Fitting a nanobody to a DUF4440 domain-containing protein

How does a binder cover greasy side chains when charged ones lie among them? This site, on a DUF4440 domain-containing protein from Gammaproteobacteria, mixes phenylalanines, valines and leucines with arginines and acids, spread over strands, loops and helices.

The target sequence is: MTQTARDVLLQWIDRVGRADPDAVLELYAEHATLLPTFSPHALASTQAISAYFHQLATRSNLQVELHGGSVREMQVGEYMFVLTGVYSFRFDVDEDNLTFPSRFTFVIDVSSARPILHHHSSQVPRTLS

The starting nanobody is: QVQLQESGGGLVQPGGSLRLSCAASGLISSFNVMSWYRQAPGKERELVATTASPYDPDQYADSVKGRFTISRDNAKNTVSLQMNSLKPEDTAVYYCNLKEFRDGDFRSYWGQGTQVTVSS

This is the structural model for those sequences.
């Protein structure tokens, strides 16, 4: 009723940027899956997803910047949405604040208190030939 | 494992231009960032310019904005720094840097440096 798929995305961005992994985890369904930017593993348990965001939260000056013009929304069921787009992670590496763009897909059930069913987040490739 | 080789430094008059180049070799993950730093005598090393992405602007130190342009050739893993309108205060050793995500964390690699001297 009051929650939109975009609201879920913006909450995720805010909670990651506050380095609050417990609050981030509250957005993920019990059996959610995550393919994260900063790990080679496909994560399929609350424990694994929690561990990932706790590790990410250790990065100094962590923020996420949404590239809002990149966001595409597709309704795939009465309460089911797919959001795709690009956001950039920013955090310090060796005292320099660096930017890491990632392509994302969220599968979101807006009727759920834990609306993220699936999240794929992958680096934007830098290699061309 | 990753090696960086800078070139293009030299002596130039105020107002002149130089182009620095840096080639990266070795096994480099696709998750990396290349940057230029400089260190003047008696000063700490400072970030001059860093490449960003198709989605984010390149970053520059305030002292070089509008005069320096960083560019990157991803196919060759080279980064260049075009330095225009050079000033004596740009005199420094310029270092190429690559940071890559590997084995769960970032690793940083440095070149040996190339001297830029701006003097009449």
């Amino acid at each position: 009723m009051t929650q939109t798929a975009r609201d879920v995305l913006l909450q995720w961005i805010d909670r990651v940027g506050r380095a609050d992994p417990d609050a981030v985890l509250e957005l993920y369904a019990e059996h959610a899956t995550l393919l994260p930017t900063f790990s080679p593993h496909a994560l399929a348990s609350t424990q694994a997803i929690s561990a990932y965001f706790h590790q990410l939260a250790t990065r100094s000056n962590l923020q996420v910047e949404l590239h809002g013009g990149s966001v595409r929304e597709m309704q795939v069921g009465e309460y089911m949405f797919v959001l795709t787009g690009v956001y950039s992670f920013r955090f310090d590496v060796d005292e320099d604040n660096l930017t890491f763009p990632s392509r994302f897909t969220f599968v979101i059930d807006v009727s759920s208190a834990r609306p993220i069913l699936h999240h794929h987040s992958s680096q934007v490739p830098r290699t061309l030939s | 494992q990753v090696q960086l080789q800078e070139s293009g430094g030299g002596l130039v008059q105020p107002g002149g231009s130089l182009r620095l180049s840096c080639a990266a070799s070795g096994l480099i993950s696709s998750f990396n960032v290349m940057s230029w730093y400089r260190q003047a005598p008696g000063k700490e090393r400072e970030l001059v310019a860093t490449t960003a992405s198709p989605y984010d602007p390149d970053q520059y130190a305030d002292s070089v904005k509008g005069r320096f342009t960083i560019s990157r050739d991803n196919a060759k893993n080279t980064v260049s720094l075009q330095m225009n309108s050079l000033k004596p205060e740009d005199t420094a050793v310029y270092y190429c840097n690559l940071k890559e995500f590997r084995d769960g964390d970032f690793r940083s690699y440095w070149g040996q440096g190339t001297q830029v001297t701006v003097s009449s």

Both chains are numbered sequentially, without an antibody numbering scheme. Every structure here is a computer model, and every effect on binding is predicted from those models rather than measured.

What does p.Asp58Glu do at a CDR2 position with no steady target contact? It is predicted to impair binding. Glu58 finds no partner either, while binder Ala52 and Asn74 lose hydrogen bonds to target Arg126, suggesting an indirect disturbance. The starting design remains the running best.

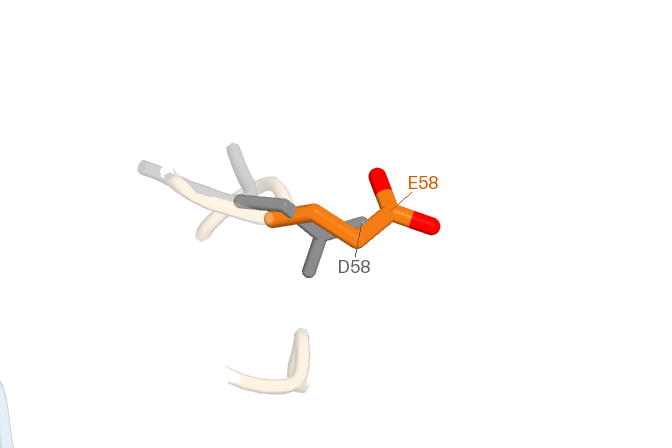
The p.Asp58Glu site has no target residue close enough to draw; close-ups show old side chains gray, new ones orange and target residues blue. Each close-up shows one of several predicted models, with close polar atoms joined by dashes; the text goes by what most predictions agree on, which may be fewer bonds.

How about p.Ser30Thr + p.Lys99Glu + p.Asp105Ser? Ser30 hydrogen-bonds to target Gln123, Lys99 lies against target Val93, Asp94 and Leu98, and Asp105 forms a salt bridge with target Arg59. Predicted affinity falls sharply, and the model cannot place this design reliably. Putting an acid beside Asp94 and removing a salt bridge are both plausible costs, but the swaps cannot be judged separately.

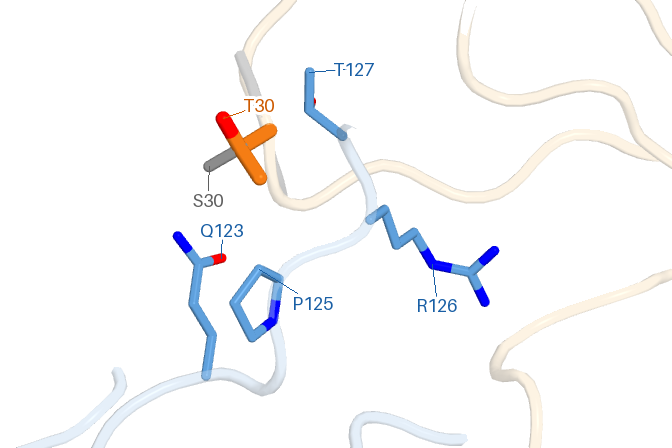
The p.Ser30Thr swap, laid onto the earlier pose, is shown with target Gln123, Pro125, Arg126 and Thr127.

What follows from p.Tyr55Glu, where a CDR2 ring rests on target His67, Val86 and Val124? Predicted affinity falls. Glu55 makes no lasting contact, and although new contacts appear elsewhere, neighboring Asp56 loses its hydrogen bond to target His67. A carboxylate is probably a poor cover for this largely nonpolar patch.

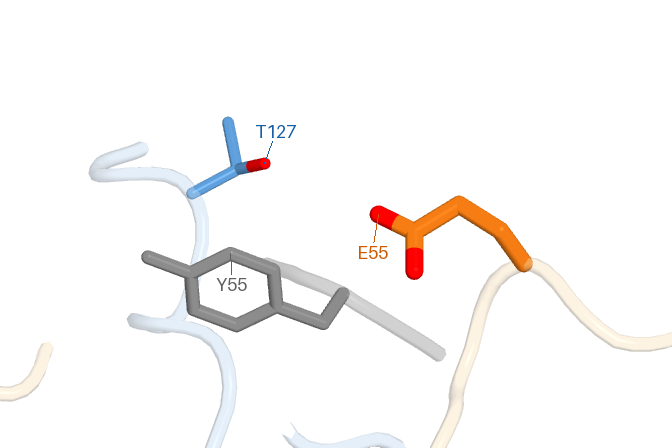
The p.Tyr55Glu swap is shown with target Thr127, the old binder laid onto the new pose.

What happens with p.Phe31Leu + p.Asn32Tyr + p.Asp103Gly? Phe31 touches target Thr37, Phe38, Phe100 and Gln123, Asn32 makes a backbone hydrogen bond to target Arg126, and Asp103 has no steady partner. Predicted affinity is essentially unchanged. Leu31 keeps only Phe38 and Gln123, Tyr32 leans on Arg126, and Gly103 stays free. Gains and losses may cancel, and the starting design stays.

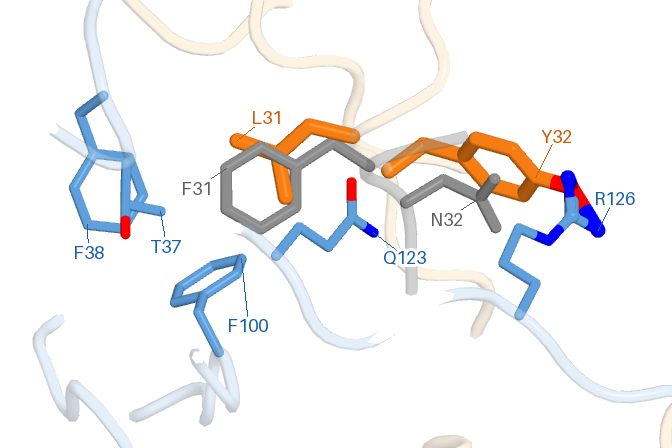
The p.Phe31Leu and p.Asn32Tyr swaps are shown with target Thr37, Phe38, Phe100, Gln123 and Arg126.

And p.Asn32Tyr + p.Thr50Ile + p.Thr51Glu? Asn32 has its backbone bond to target Arg126, while Thr50 and Thr51 only graze target Leu98 and Arg126, respectively. This design is predicted to improve binding and becomes the running best. Tyr32 preserves the backbone bond, Ile50 settles against Leu98, and Glu51 forms a salt bridge with Arg126. Nonpolar packing and charge pairing could each help, though no swap is isolated.

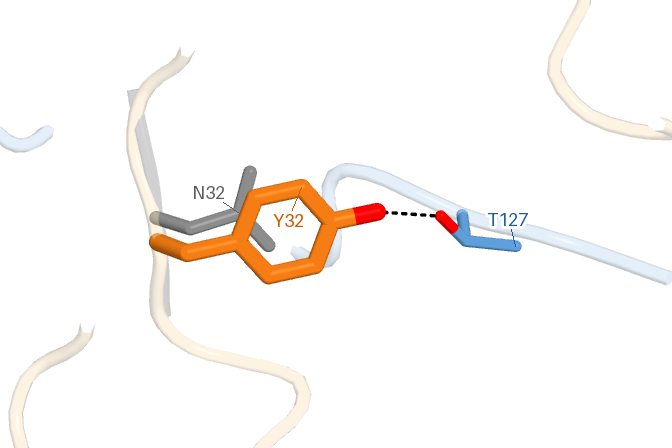
The p.Asn32Tyr swap is shown with target Thr127.

What does p.Phe31Leu do alone to the CDR1 contacts with target Thr37, Phe38, Phe100 and Gln123? Predicted affinity holds level, so Phe31 stays. Leucine gives up Thr37 but retains the others and adds a backbone hydrogen bond to Gln123. A smaller nonpolar side chain apparently serves about as well.

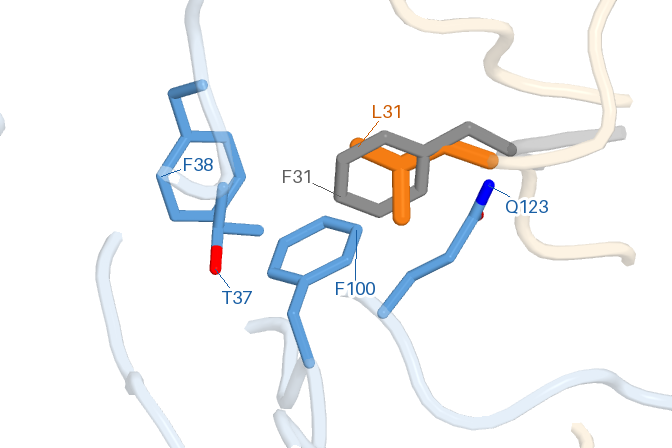
The p.Phe31Leu swap is shown with target Thr37, Phe38, Phe100 and Gln123.

How does p.Tyr32Gly fare, given that Tyr32 bonds to target Arg126 through the backbone? Predicted affinity hardly moves, and tyrosine is retained. Gly32 only brushes Arg126, and CDR1 rearranges: Ser30 gains backbone bonds with target Arg126 and Thr127, while Phe31 trades target Thr37, Phe38 and Phe100 for Val124. The new contacts may offset the old.

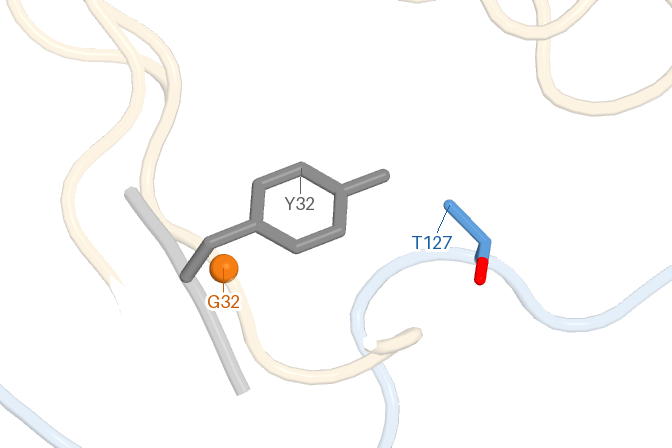
The p.Tyr32Gly swap is shown with target Thr127.

What comes of p.Pro54Asn, at a CDR2 proline with no stable target contact? Predicted affinity rises, giving a new running best. Asn54 has no steady partner either, and binder Arg72 moves near the like charge of target Arg126, so the contacts do not explain the gain. Removing proline's backbone constraint might let the loop sit more comfortably.

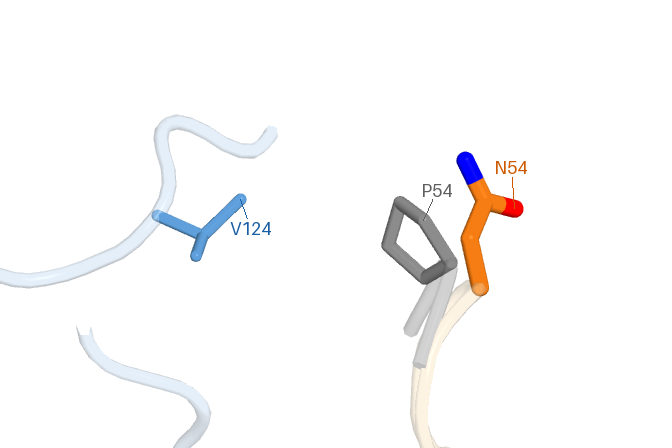
The p.Pro54Asn swap is shown with target Val124.

What if p.Tyr32Glu places an acid on the residue whose backbone bonds to target Arg126? The swap is predicted to impair binding and is dropped. The backbone bond survives, but no salt bridge appears. Since glycine is tolerated here, an unpaired charge seems a likelier cause than the missing ring.

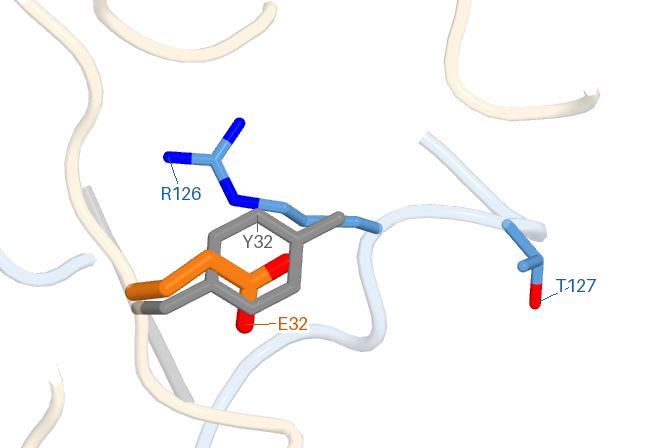
The p.Tyr32Glu swap is shown with target Arg126 and Thr127.

Where does p.Phe31Leu + p.Ala52Ser lead? Phe31 still meets target Thr37, Phe38, Phe100 and Gln123, and Ala52 has a backbone bond to target Arg126. The pair is predicted to improve binding and joins the running best. Leu31 repeats its solo contacts, Ser52 only skims target Thr99 and Arg126, and binder Tyr32 now presses on Arg126. Leucine's earlier neutrality hints at a role for serine, but serine is never tried alone.

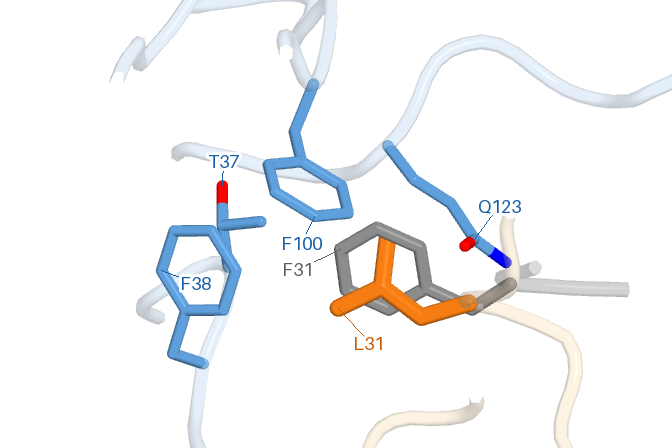
The p.Phe31Leu swap is shown with target Thr37, Phe38, Phe100 and Gln123.

What about p.Asp56Gln? In CDR2, Asp56 hydrogen-bonds to target Ser88 and Thr99 while sitting near the like charge of target Glu65. Predicted affinity falls, so aspartate stays. Gln56 bonds to Glu65 and still touches Thr99, but both original hydrogen bonds disappear. They seem to be worth more than relief from the repulsion.

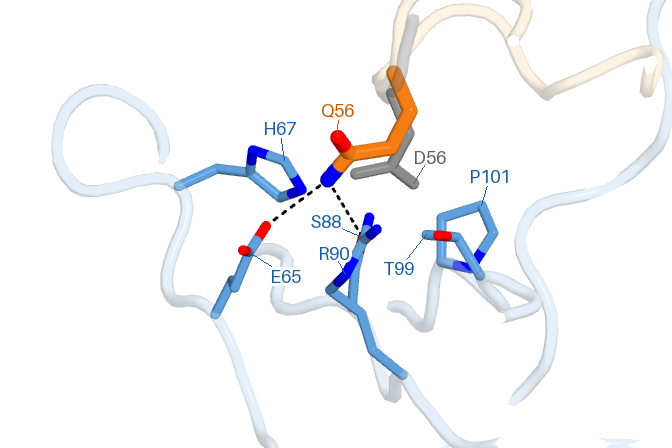
The p.Asp56Gln swap is shown with target Glu65, His67, Ser88, Arg90, Thr99 and Pro101.

How does p.Tyr55Asn compare, now that the ring covers target His67, Val86, Pro101 and Val124? Predicted affinity falls steeply. Asn55 scarcely reaches Val124, and binder Asp56 loses its bond to target Thr99. With both a neutral amide and an acid faring poorly, lost surface coverage is the likely common cause.

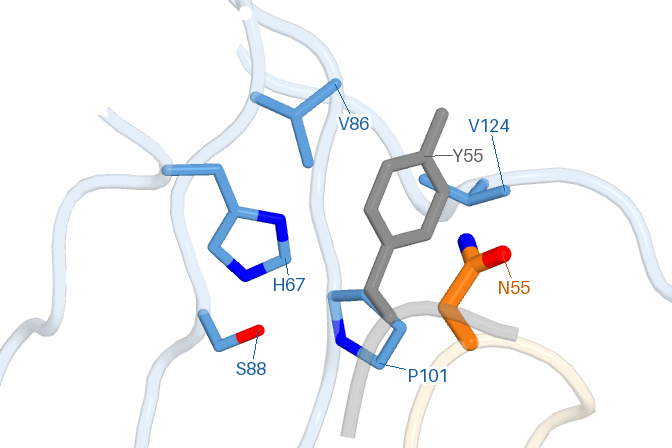
The p.Tyr55Asn swap is shown with target His67, Val86, Ser88, Pro101 and Val124.

What results from p.Tyr55Phe + p.Asp56Ser, changing both that ring and the acid bonded to target Ser88 and Thr99? The combination is predicted to impair binding. Phe55 keeps the ring's contacts, but Ser56 loses its hydrogen bonds, and binder Glu51 parts from target Arg126. Suspicion falls on position 56, although the missing tyrosine hydroxyl may also matter.

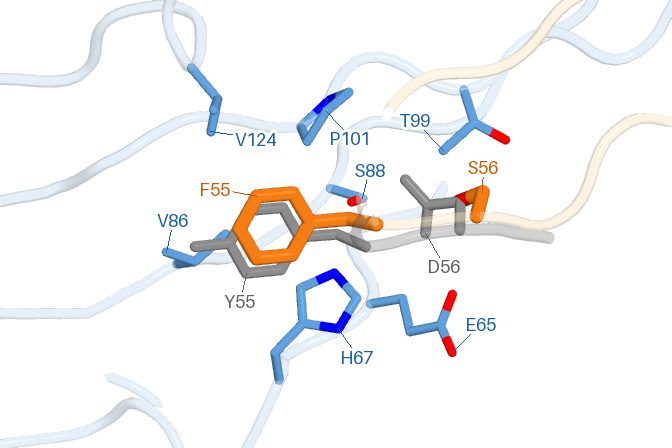
The p.Tyr55Phe and p.Asp56Ser swaps are shown with target Glu65, His67, Val86, Ser88, Thr99, Pro101 and Val124.

What of p.Ser30Gly + p.Tyr55His? Ser30 bonds to target Gln123 through backbone and side chain, and Tyr55 covers its usual patch. Predicted affinity falls a long way. Gly30 keeps only the backbone bond, His55 no longer touches target His67, and binder Asp56 again loses its bond to target Thr99. The smaller, more polar ring may fit less well, but either swap could be responsible.

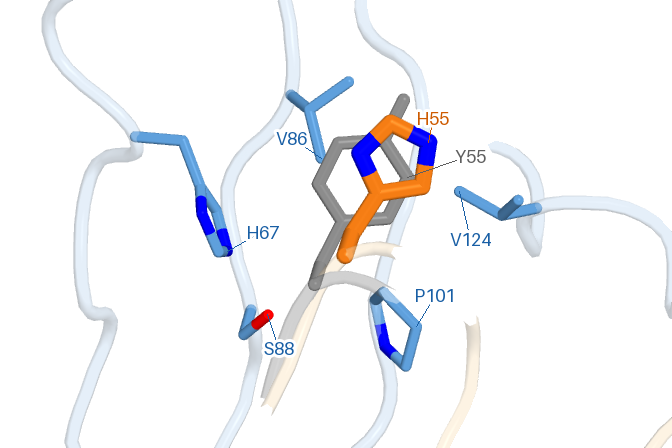
The p.Tyr55His swap is shown with target His67, Val86, Ser88, Pro101 and Val124.

What happens when p.Glu51Ser removes the CDR2 salt bridge to target Arg126? Predicted affinity rises, and this design becomes the running best. Ser51 has no steady contact, but binder Tyr32 and Asn74 gain hydrogen bonds to Arg126, binder Arg72 no longer crowds it, and binder Asn54 meets target Ser129. The arginine seems better accommodated by these neutral partners.

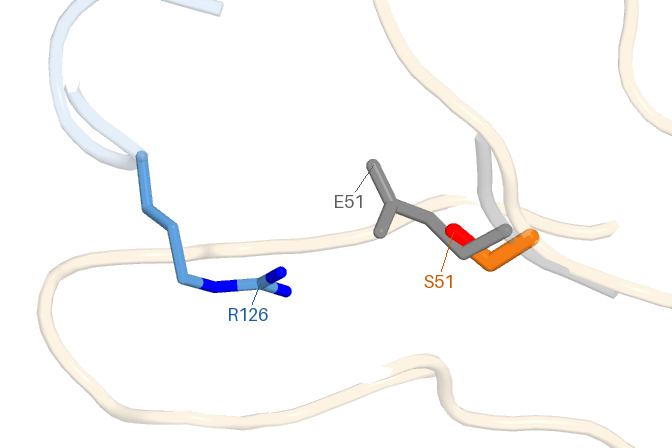
The p.Glu51Ser swap is shown with target Arg126.

How does p.Tyr32Phe + p.Lys99Met turn out? Tyr32 packs against and bonds to target Arg126, while CDR3's Lys99 lies along target Val93, Asp94 and Leu98 and forms a salt bridge with target Asp96. The pair is predicted to impair binding severely. Phe32 retains packing without the hydrogen bonds, and Met99 keeps only Val93. Polar contacts vanish at both sites, so either loss could account for the drop.

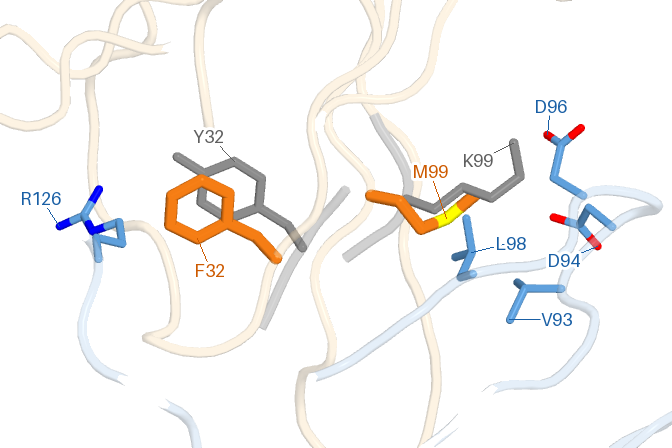
The p.Tyr32Phe and p.Lys99Met swaps are shown with target Val93, Asp94, Asp96, Leu98 and Arg126.

The best design overall carries p.Phe31Leu + p.Asn32Tyr + p.Thr50Ile + p.Thr51Ser + p.Ala52Ser + p.Pro54Asn. Its predicted affinity is far above the starting design's, and its interface is modelled with confidence.

Its sequence is: QVQLQESGGGLVQPGGSLRLSCAASGLISSLYVMSWYRQAPGKERELVAISSSNYDPDQYADSVKGRFTISRDNAKNTVSLQMNSLKPEDTAVYYCNLKEFRDGDFRSYWGQGTQVTVSS

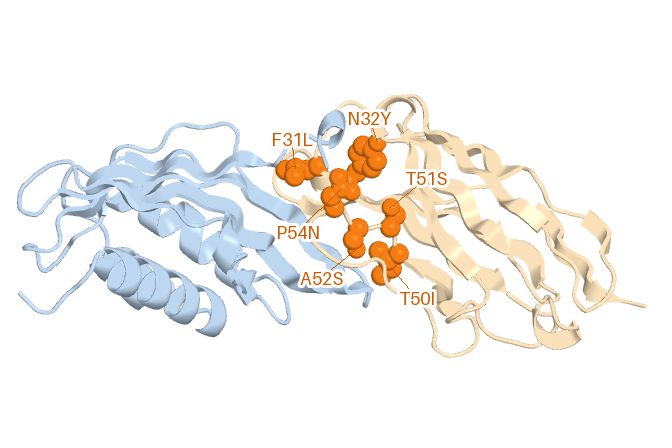
The final complex shows the target in pale blue, the binder in pale orange and side chains that differ from the start as orange spheres.

What, then, does this target want? The predictions favor a large aromatic side chain at binder position 55, tyrosine among those tried, over target His67, Val86, Pro101 and Val124. Beside it they favor Asp56, bonded to target Ser88 and Thr99. Around target Arg126, they prefer a small neutral residue at binder position 51, with Tyr32 and Asn74 supplying hydrogen bonds, and nearby they prefer asparagine to proline at 54.

Nonpolar binder residues complete the modelled fit: leucine or phenylalanine at 31 against target Phe38, Ile50 against target Leu98, and the untested Val33 and Phe106 against target Phe100. Binder Ser30, Lys99 and Asp105 pair with target Gln123, Asp96 and Arg59, respectively, and look worth keeping, though each is changed only alongside other swaps. The predictions discourage glutamate at binder positions 32, 55 and 58, small polar residues at 55, and trading away Asp56's hydrogen bonds to relieve a nearby like charge.